An exposed loop tyrosine, right next to a proline, is the landmark of this site on the target, a DUF192 domain-containing protein from Alphaproteobacteria. All structures and binding outcomes here are computed, and none has been tested by experiment.

Target sequence: MKRLRVAACALFLVTAAACAQQSETPGPSGESVGPNAETEVLTIESANGPVRFNVEIADDENERQHGLMYRSPLPDDRGMLFHFQEPEHASFWMRNTPSSLDIIFIGVDGRILNIAERTTPYSEAPIPATGLTRGVLEIRAGRAAELGIRAGDRVRHRIFPG

Starting minibinder: SEIEEFRADRQEQLREGYIDEEQAIEAAINFAKLIFGGEPDISEEELEELARRFILGDDEEAERAAAELEREFGRSQ

Modelled complex:
């Protein structure tokens, strides 16, 4: 004859563990100037050696609409990388773009196709890539020349093979 | 204002050497087309001169030039 008195309702302490390990949360801290301050490292293999940039990624039309361009020029080590999931003969312009930029067109093989240096703010003159484009990197005006970055240089980032 | 901010940004870009005067003037013309719409009914030379005064003139000249630009674009509509 066994009297089971199950009064110990300690069973409801189960929920805590799952919530503690929420996914992405090590967000960028500090003084986020724009809505998305996350960056990834991009490396260009120049004739003068490797050059690194911290790039924000724009991979969709929606992020383009929010245009997070600073009024002041980009810092020397920052850039914006536009990812073309479907490679195309990209054509870019400076419409609604308040800062002069160096615009670097990058082919499907991760090599630089051509560079438009020191673009004119607000210009609607189209700037075509010279080939099939997988990425476009925008950096501070004059930075490509300062670092010796040229067409044919290899760009290393997760969106490019090799 | 948006117009005042535009002018201040171009003046800083000029001081820092990121653009030259011709680029600043071209930027001002394109900005006017964006903000006011269309093409003004004045010559390219007159438009360039207004944009030059807007960017390179003192604050009083720039204010008058901005008002003139707005008027010329509004008239062409």
């Amino acid at each position: 004859m066994k009297r089971l008195r199950v009064a110990a309702c300690a069973l409801f302490l189960v929920t805590a563990a799952a919530c503690a390990q929420q996914s992405e949360t090590p967000g960028p801290s500090g003084e986020s100037v724009g809505p998305n301050a996350e960056t990834e490292v991009l490396t260009i293999e120049s004739a003068n050696g490797p050059v690194r940039f911290n790039v924000e990624i724009a991979d969709d039309e929606n992020e383009r609409q929010h245009g997070l361009m600073y009024r002041s020029p980009l810092p020397d080590d920052r850039g914006m990388l536009f990812h073309f999931q479907e490679p195309e003969h990209a054509s870019f312009w400076m419409r609604n773009t308040p800062s002069s930029l160096d615009i670097i067109f990058i082919g499907v093989d991760g090599r630089i196709l051509n560079i438009a240096e020191r673009t004119t703010p607000y210009s609607e003159a189209p700037i075509p890539a010279t080939g099939l484009t997988r990425g476009v990197l925008e950096i501070r005006a004059g930075r490509a020349a300062e670092l010796g970055i040229r067409a044919g240089d290899r760009v290393r980032h997760r969106i490019f093979p090799g | 204002s948006e117009i005042e901010e535009f002018r201040a940004d171009r003046q800083e870009q000029l001081r820092e050497g990121y653009i030259d005067e011709e680029q600043a003037i071209e930027a001002a013309i394109n900005f006017a087309k964006l903000i006011f719409g269309g093409e003004p009914d004045i010559s390219e030379e007159e438009l360039e001169e207004l944009a030059r005064r807007f960017i390179l003139g003192d604050d009083e000249e720039a204010e008058r030039a901005a008002a003139e630009l707005e008027r010329e674009f509004g008239r062409s509509q």

That tyrosine is target Y122, and the binder surrounds it with F6 from helix 1 and N30, F31 and L34 from helix 2. Helix 1 also reaches target R71 and P98, while the loop between the helices meets target P73, R118, P121 and R140.

The first candidate changes the binder by E5->F, and predicted binding is reduced. In helix 1, E5 lies against target R71. Phenylalanine could in principle stack on arginine, but it gives up a complementary charge, and this variant has no reliable modelled placement.

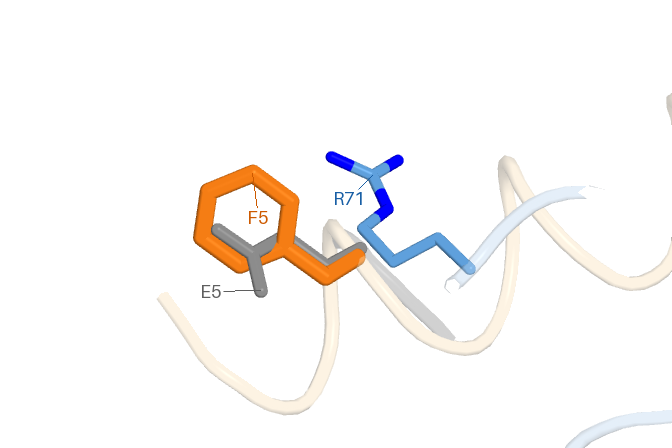
E5->F beside target R71, with the old side chain gray, the new one orange and the target blue. Each close-up shows one of several predicted models, with close polar atoms joined by dashes; some don't hold up in repeat predictions, and the text doesn't count them.

D9->L is disfavored by the calculation. D9, one turn further along, forms a salt bridge with target R71. Leucine cannot do that, which may be why the binder's position becomes uncertain.

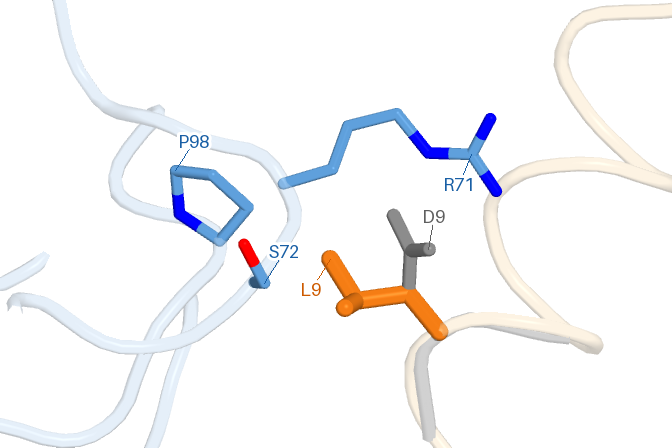
D9->L with target R71, S72 and P98.

Combining E5->Q with Q23->K is predicted to diminish binding. The first removes a negative charge beside target R71. The second replaces a helix 2 amide that hydrogen-bonds to target T120 and the R118 backbone, and lysine can only donate such bonds. Either could matter, and the new contacts are unresolved.

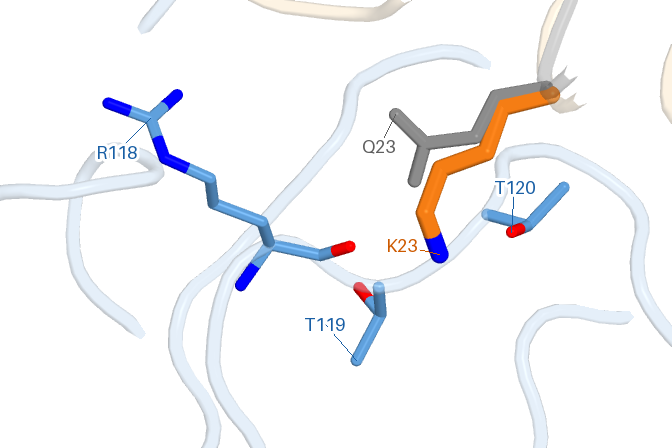
Q23->K with target R118, T119 and T120.

A candidate with D9->W and Q23->E is predicted to bind worse. Tryptophan cannot keep the salt bridge to target R71, and glutamate, though shaped like glutamine, cannot donate to a backbone carbonyl. No trustworthy complex emerges to check either idea.

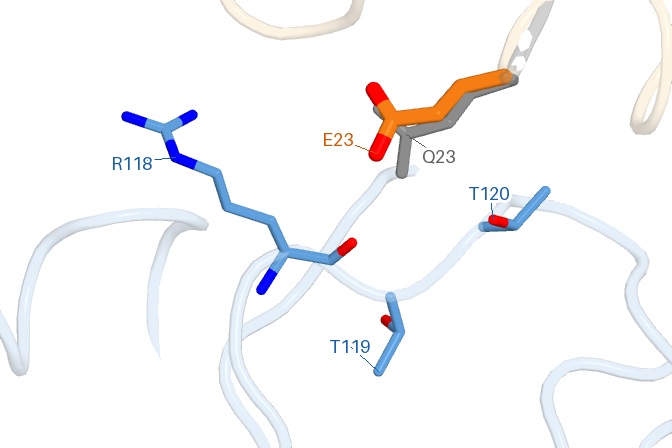
Q23->E beside target R118, T119 and T120.

With D9->E and I19->E, predicted binding is reduced. Position 9 keeps its charge on a longer side chain, while loop residue I19, which rests on target P121, becomes acidic. Charge seems a poor match for a proline ring, but the docking is uncertain and neither change is isolated.

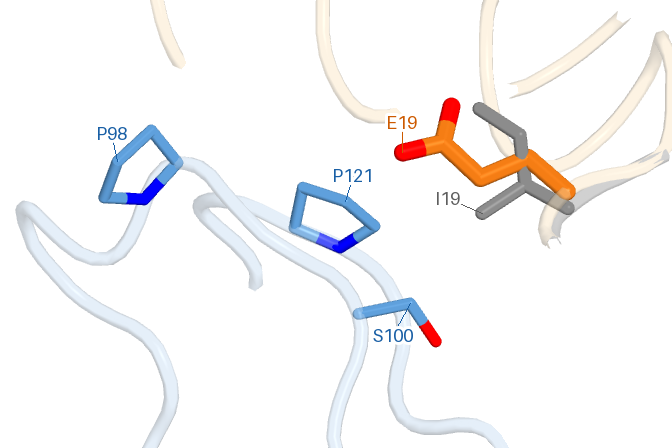
I19->E with target P98, S100 and P121.

The calculation disfavors D9->Y together with I19->L. Tyrosine removes the acid facing target R71, and leucine alters the branching against target P121. Where the new side chains settle is unclear.

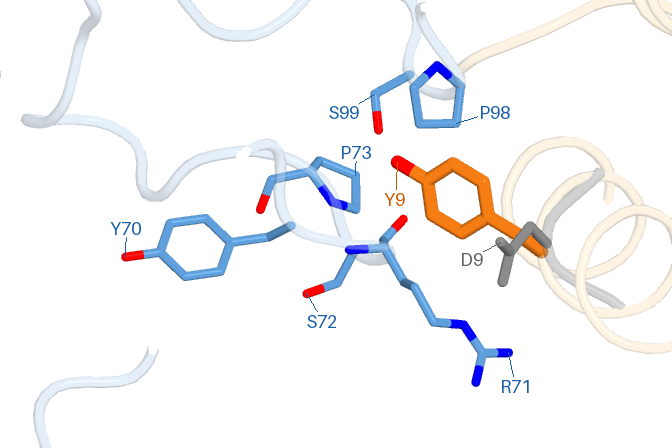
D9->Y among target Y70 to P73, P98 and S99.

D9->I alone is predicted to diminish binding. The salt bridge to target R71 is again forfeited, and the binder finds no convincing fit. Isoleucine does not appear to offer anything in exchange.

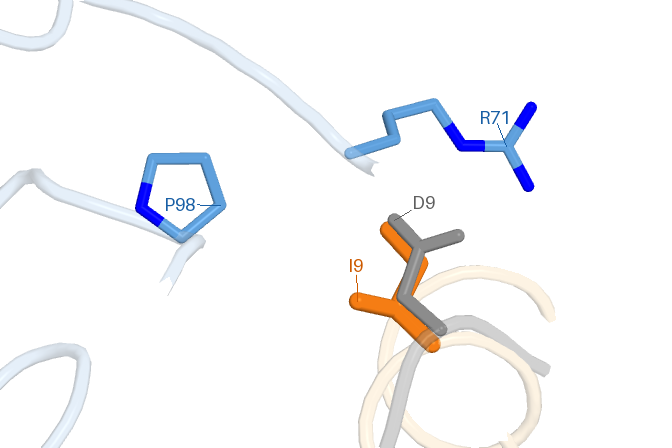
D9->I near target R71 and P98.

Pairing E26->D with F31->L in helix 2 gives reduced predicted binding. E26 touches target T120, and F31 sits against target Y122. The smaller replacements may fall short of these partners, though the model is too uncertain to show it.

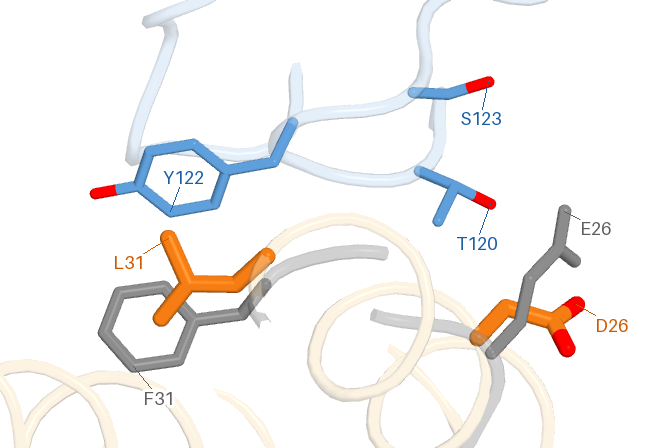
E26->D and F31->L with target T120, Y122 and S123.

N30->R plus L34->K is disfavored by the calculation. Both original residues lie against target Y122, and L34 also meets target N96. Long, flexible cations plausibly make a poorer cradle for the ring, and no dependable arrangement is found.

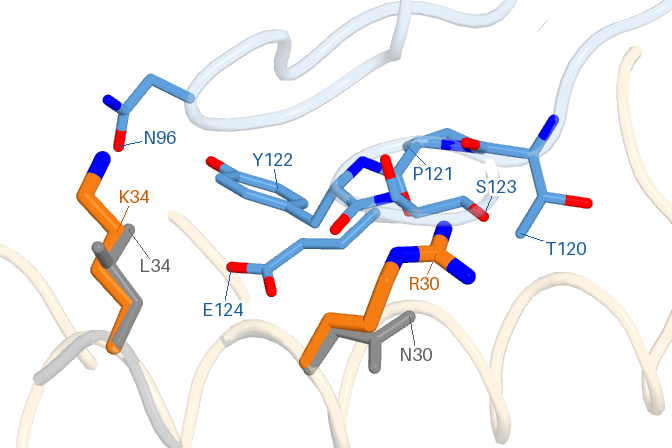
N30->R and L34->K with target N96 and T120 to E124.

The I19->T candidate is predicted to bind worse. Threonine keeps isoleucine's beta branch but is smaller and polar. Its contacts cannot be assigned, but the result suggests that target P121 prefers a substantial hydrophobic partner, consistent with the glutamate tried here earlier.

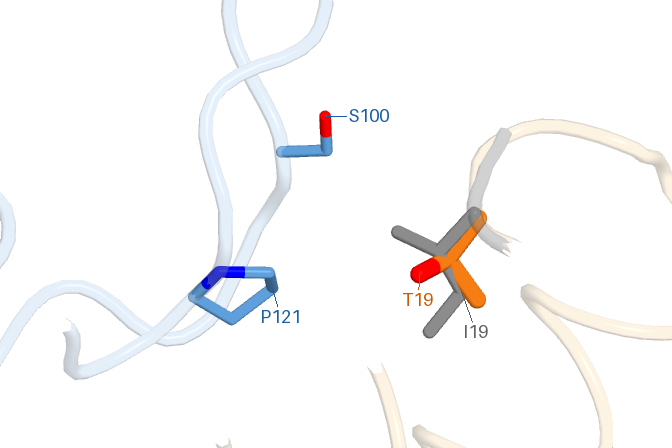
I19->T beside target S100 and P121.

R10->Q, still on the starting design, is predicted to boost binding greatly. In helix 1, R10 hydrogen-bonds to the backbone of target P98. Q10 keeps that link and also nestles against target P121. The binder shifts, and its Q13 gains contact with target S99 and a hydrogen bond to the S100 backbone. A shorter, neutral side chain probably lets the helix sit more snugly on this loop. This becomes the best design so far, and Q10 is carried forward.

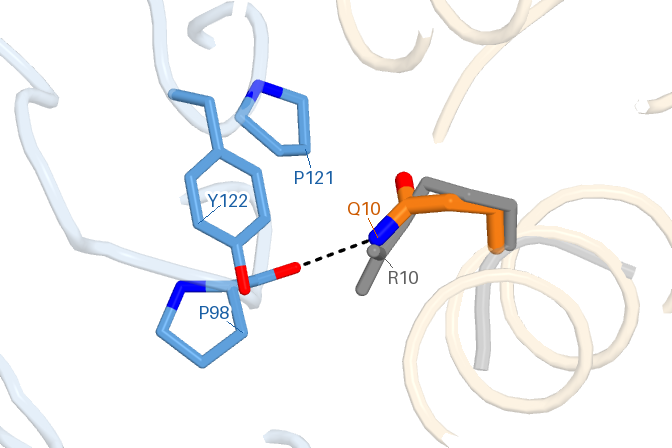
R10->Q with target P98, P121 and Y122.

Adding E5->F and L34->R to that design leaves predicted binding sharply reduced. Position 5 has no persistent target contact before or after. R34 hydrogen-bonds to target N96 but loses leucine's packing against N96 and Y122, and the binder moves. Uncovering the tyrosine is the likelier cause, although the changes are not separated.

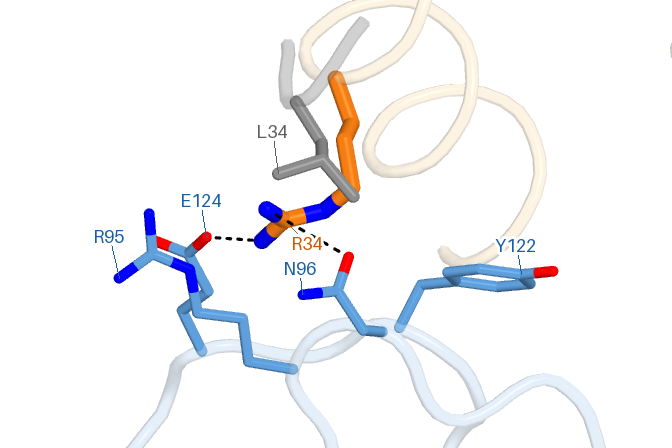
L34->R among target R95, N96, Y122 and E124.

Y18->E with Q23->L is strongly disfavored by the calculation. Loop residue Y18 lies against target P73 and R140, and its backbone hydrogen-bonds to target R118. Glutamate might seem suited to nearby arginines, but it lacks the ring's broad surface. Leucine, meanwhile, cannot make Q23's hydrogen bonds to target R118 and T120. Either loss could explain why the binder no longer docks convincingly.

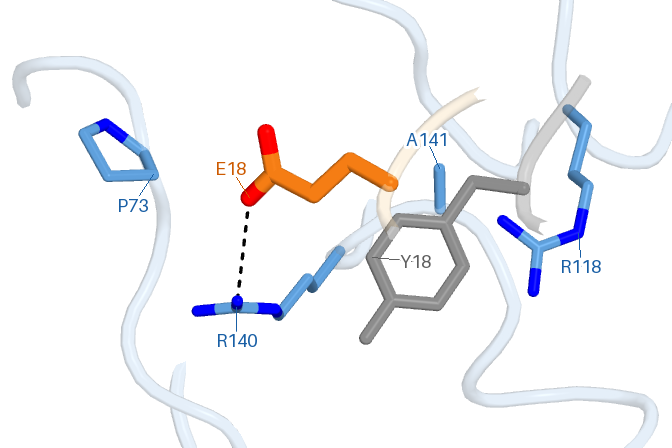
Y18->E with target P73, R118, R140 and A141.

When E5->F and D9->L are made together on the Q10 design, predicted binding is improved. Beforehand, E5 has no lasting contact and D9 only grazes target R71 and P98. Afterwards, F5 packs against target R71 and P98, and L9 against target P73 and P98. The binder shifts so that its E2 forms a salt bridge with R71 and its E12 reaches P73.

Each change was disfavored alone on the starting design. A reasonable inference is that, with Q10 present, D9 no longer has a salt bridge to lose, so hydrophobic packing becomes a net gain. The two changes may also depend on each other. Both are kept in the best design so far.

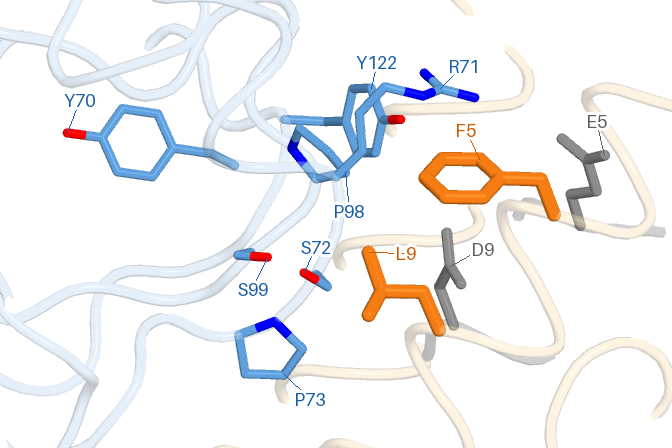
E5->F and D9->L with target Y70 to P73, P98, S99 and Y122.

From there, a candidate with L9->A and E12->D is predicted to bind much worse. Neither shortened side chain stays in touch with the target, so their packing on its prolines disappears, along with the salt bridge from binder E2 to target R71. Reach seems to matter on this helix face, though the cost cannot be divided between the changes.

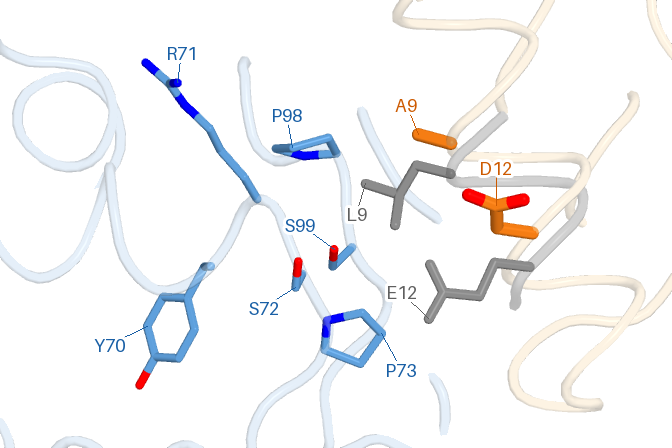
L9->A and E12->D with target Y70 to P73, P98 and S99.

L9->Q is predicted to diminish binding markedly. Glutamine still touches target P98 and adds a hydrogen bond to the backbone of target R71. However, binder positions 9 and 12 both lose target P73, and binder E2 loses its salt bridge. Apparently a new hydrogen bond does not make up for a nonpolar side chain spanning the prolines.

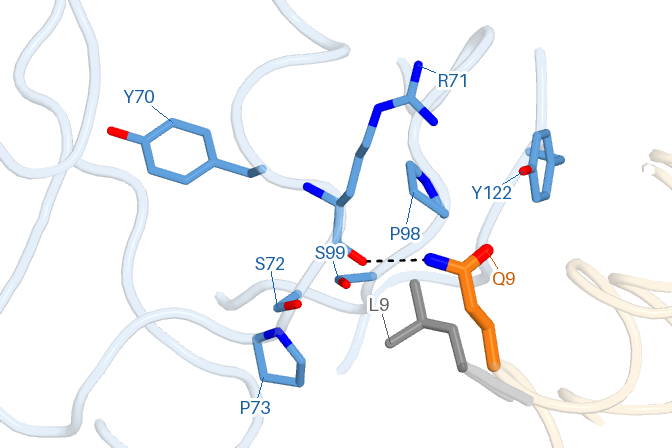
L9->Q with target Y70 to P73, P98, S99 and Y122.

The best design overall carries E5->F, D9->L and R10->Q. It has a confidently modelled interface and is predicted to bind far better than the start.

Final sequence: SEIEFFRALQQEQLREGYIDEEQAIEAAINFAKLIFGGEPDISEEELEELARRFILGDDEEAERAAAELEREFGRSQ

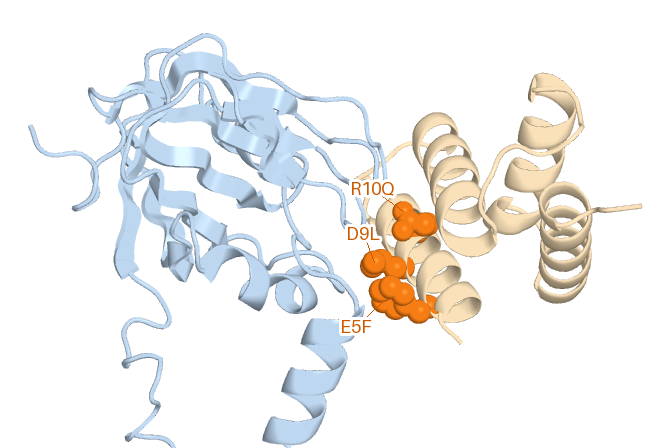
The final complex, with the target pale blue, the binder pale orange and the changed side chains F5, L9 and Q10 as orange spheres.

For this target, the predictions favor neutral amides at binder positions 10 and 13, hydrogen-bonding to the target backbone around P98 and S100. With Q10 in place, they favor an aromatic at 5 together with leucine at 9, covering target R71, P73 and P98, while binder E2 supplies the charge for R71 and E12 borders P73.

Elsewhere, they favor keeping what the binder starts with: aromatic Y18 against target P73 and R140, hydrophobic I19 on target P121, the Q23 amide at target R118 and T120, and F6, N30, F31 and L34 around target Y122. Apart from I19, support for these comes from paired changes or contacts alone.

What the calculations suggest avoiding is a polar residue at 19, a small or polar replacement for L9, charged or smaller side chains around target Y122, and removal of D9 while it is still the salt-bridge partner of target R71.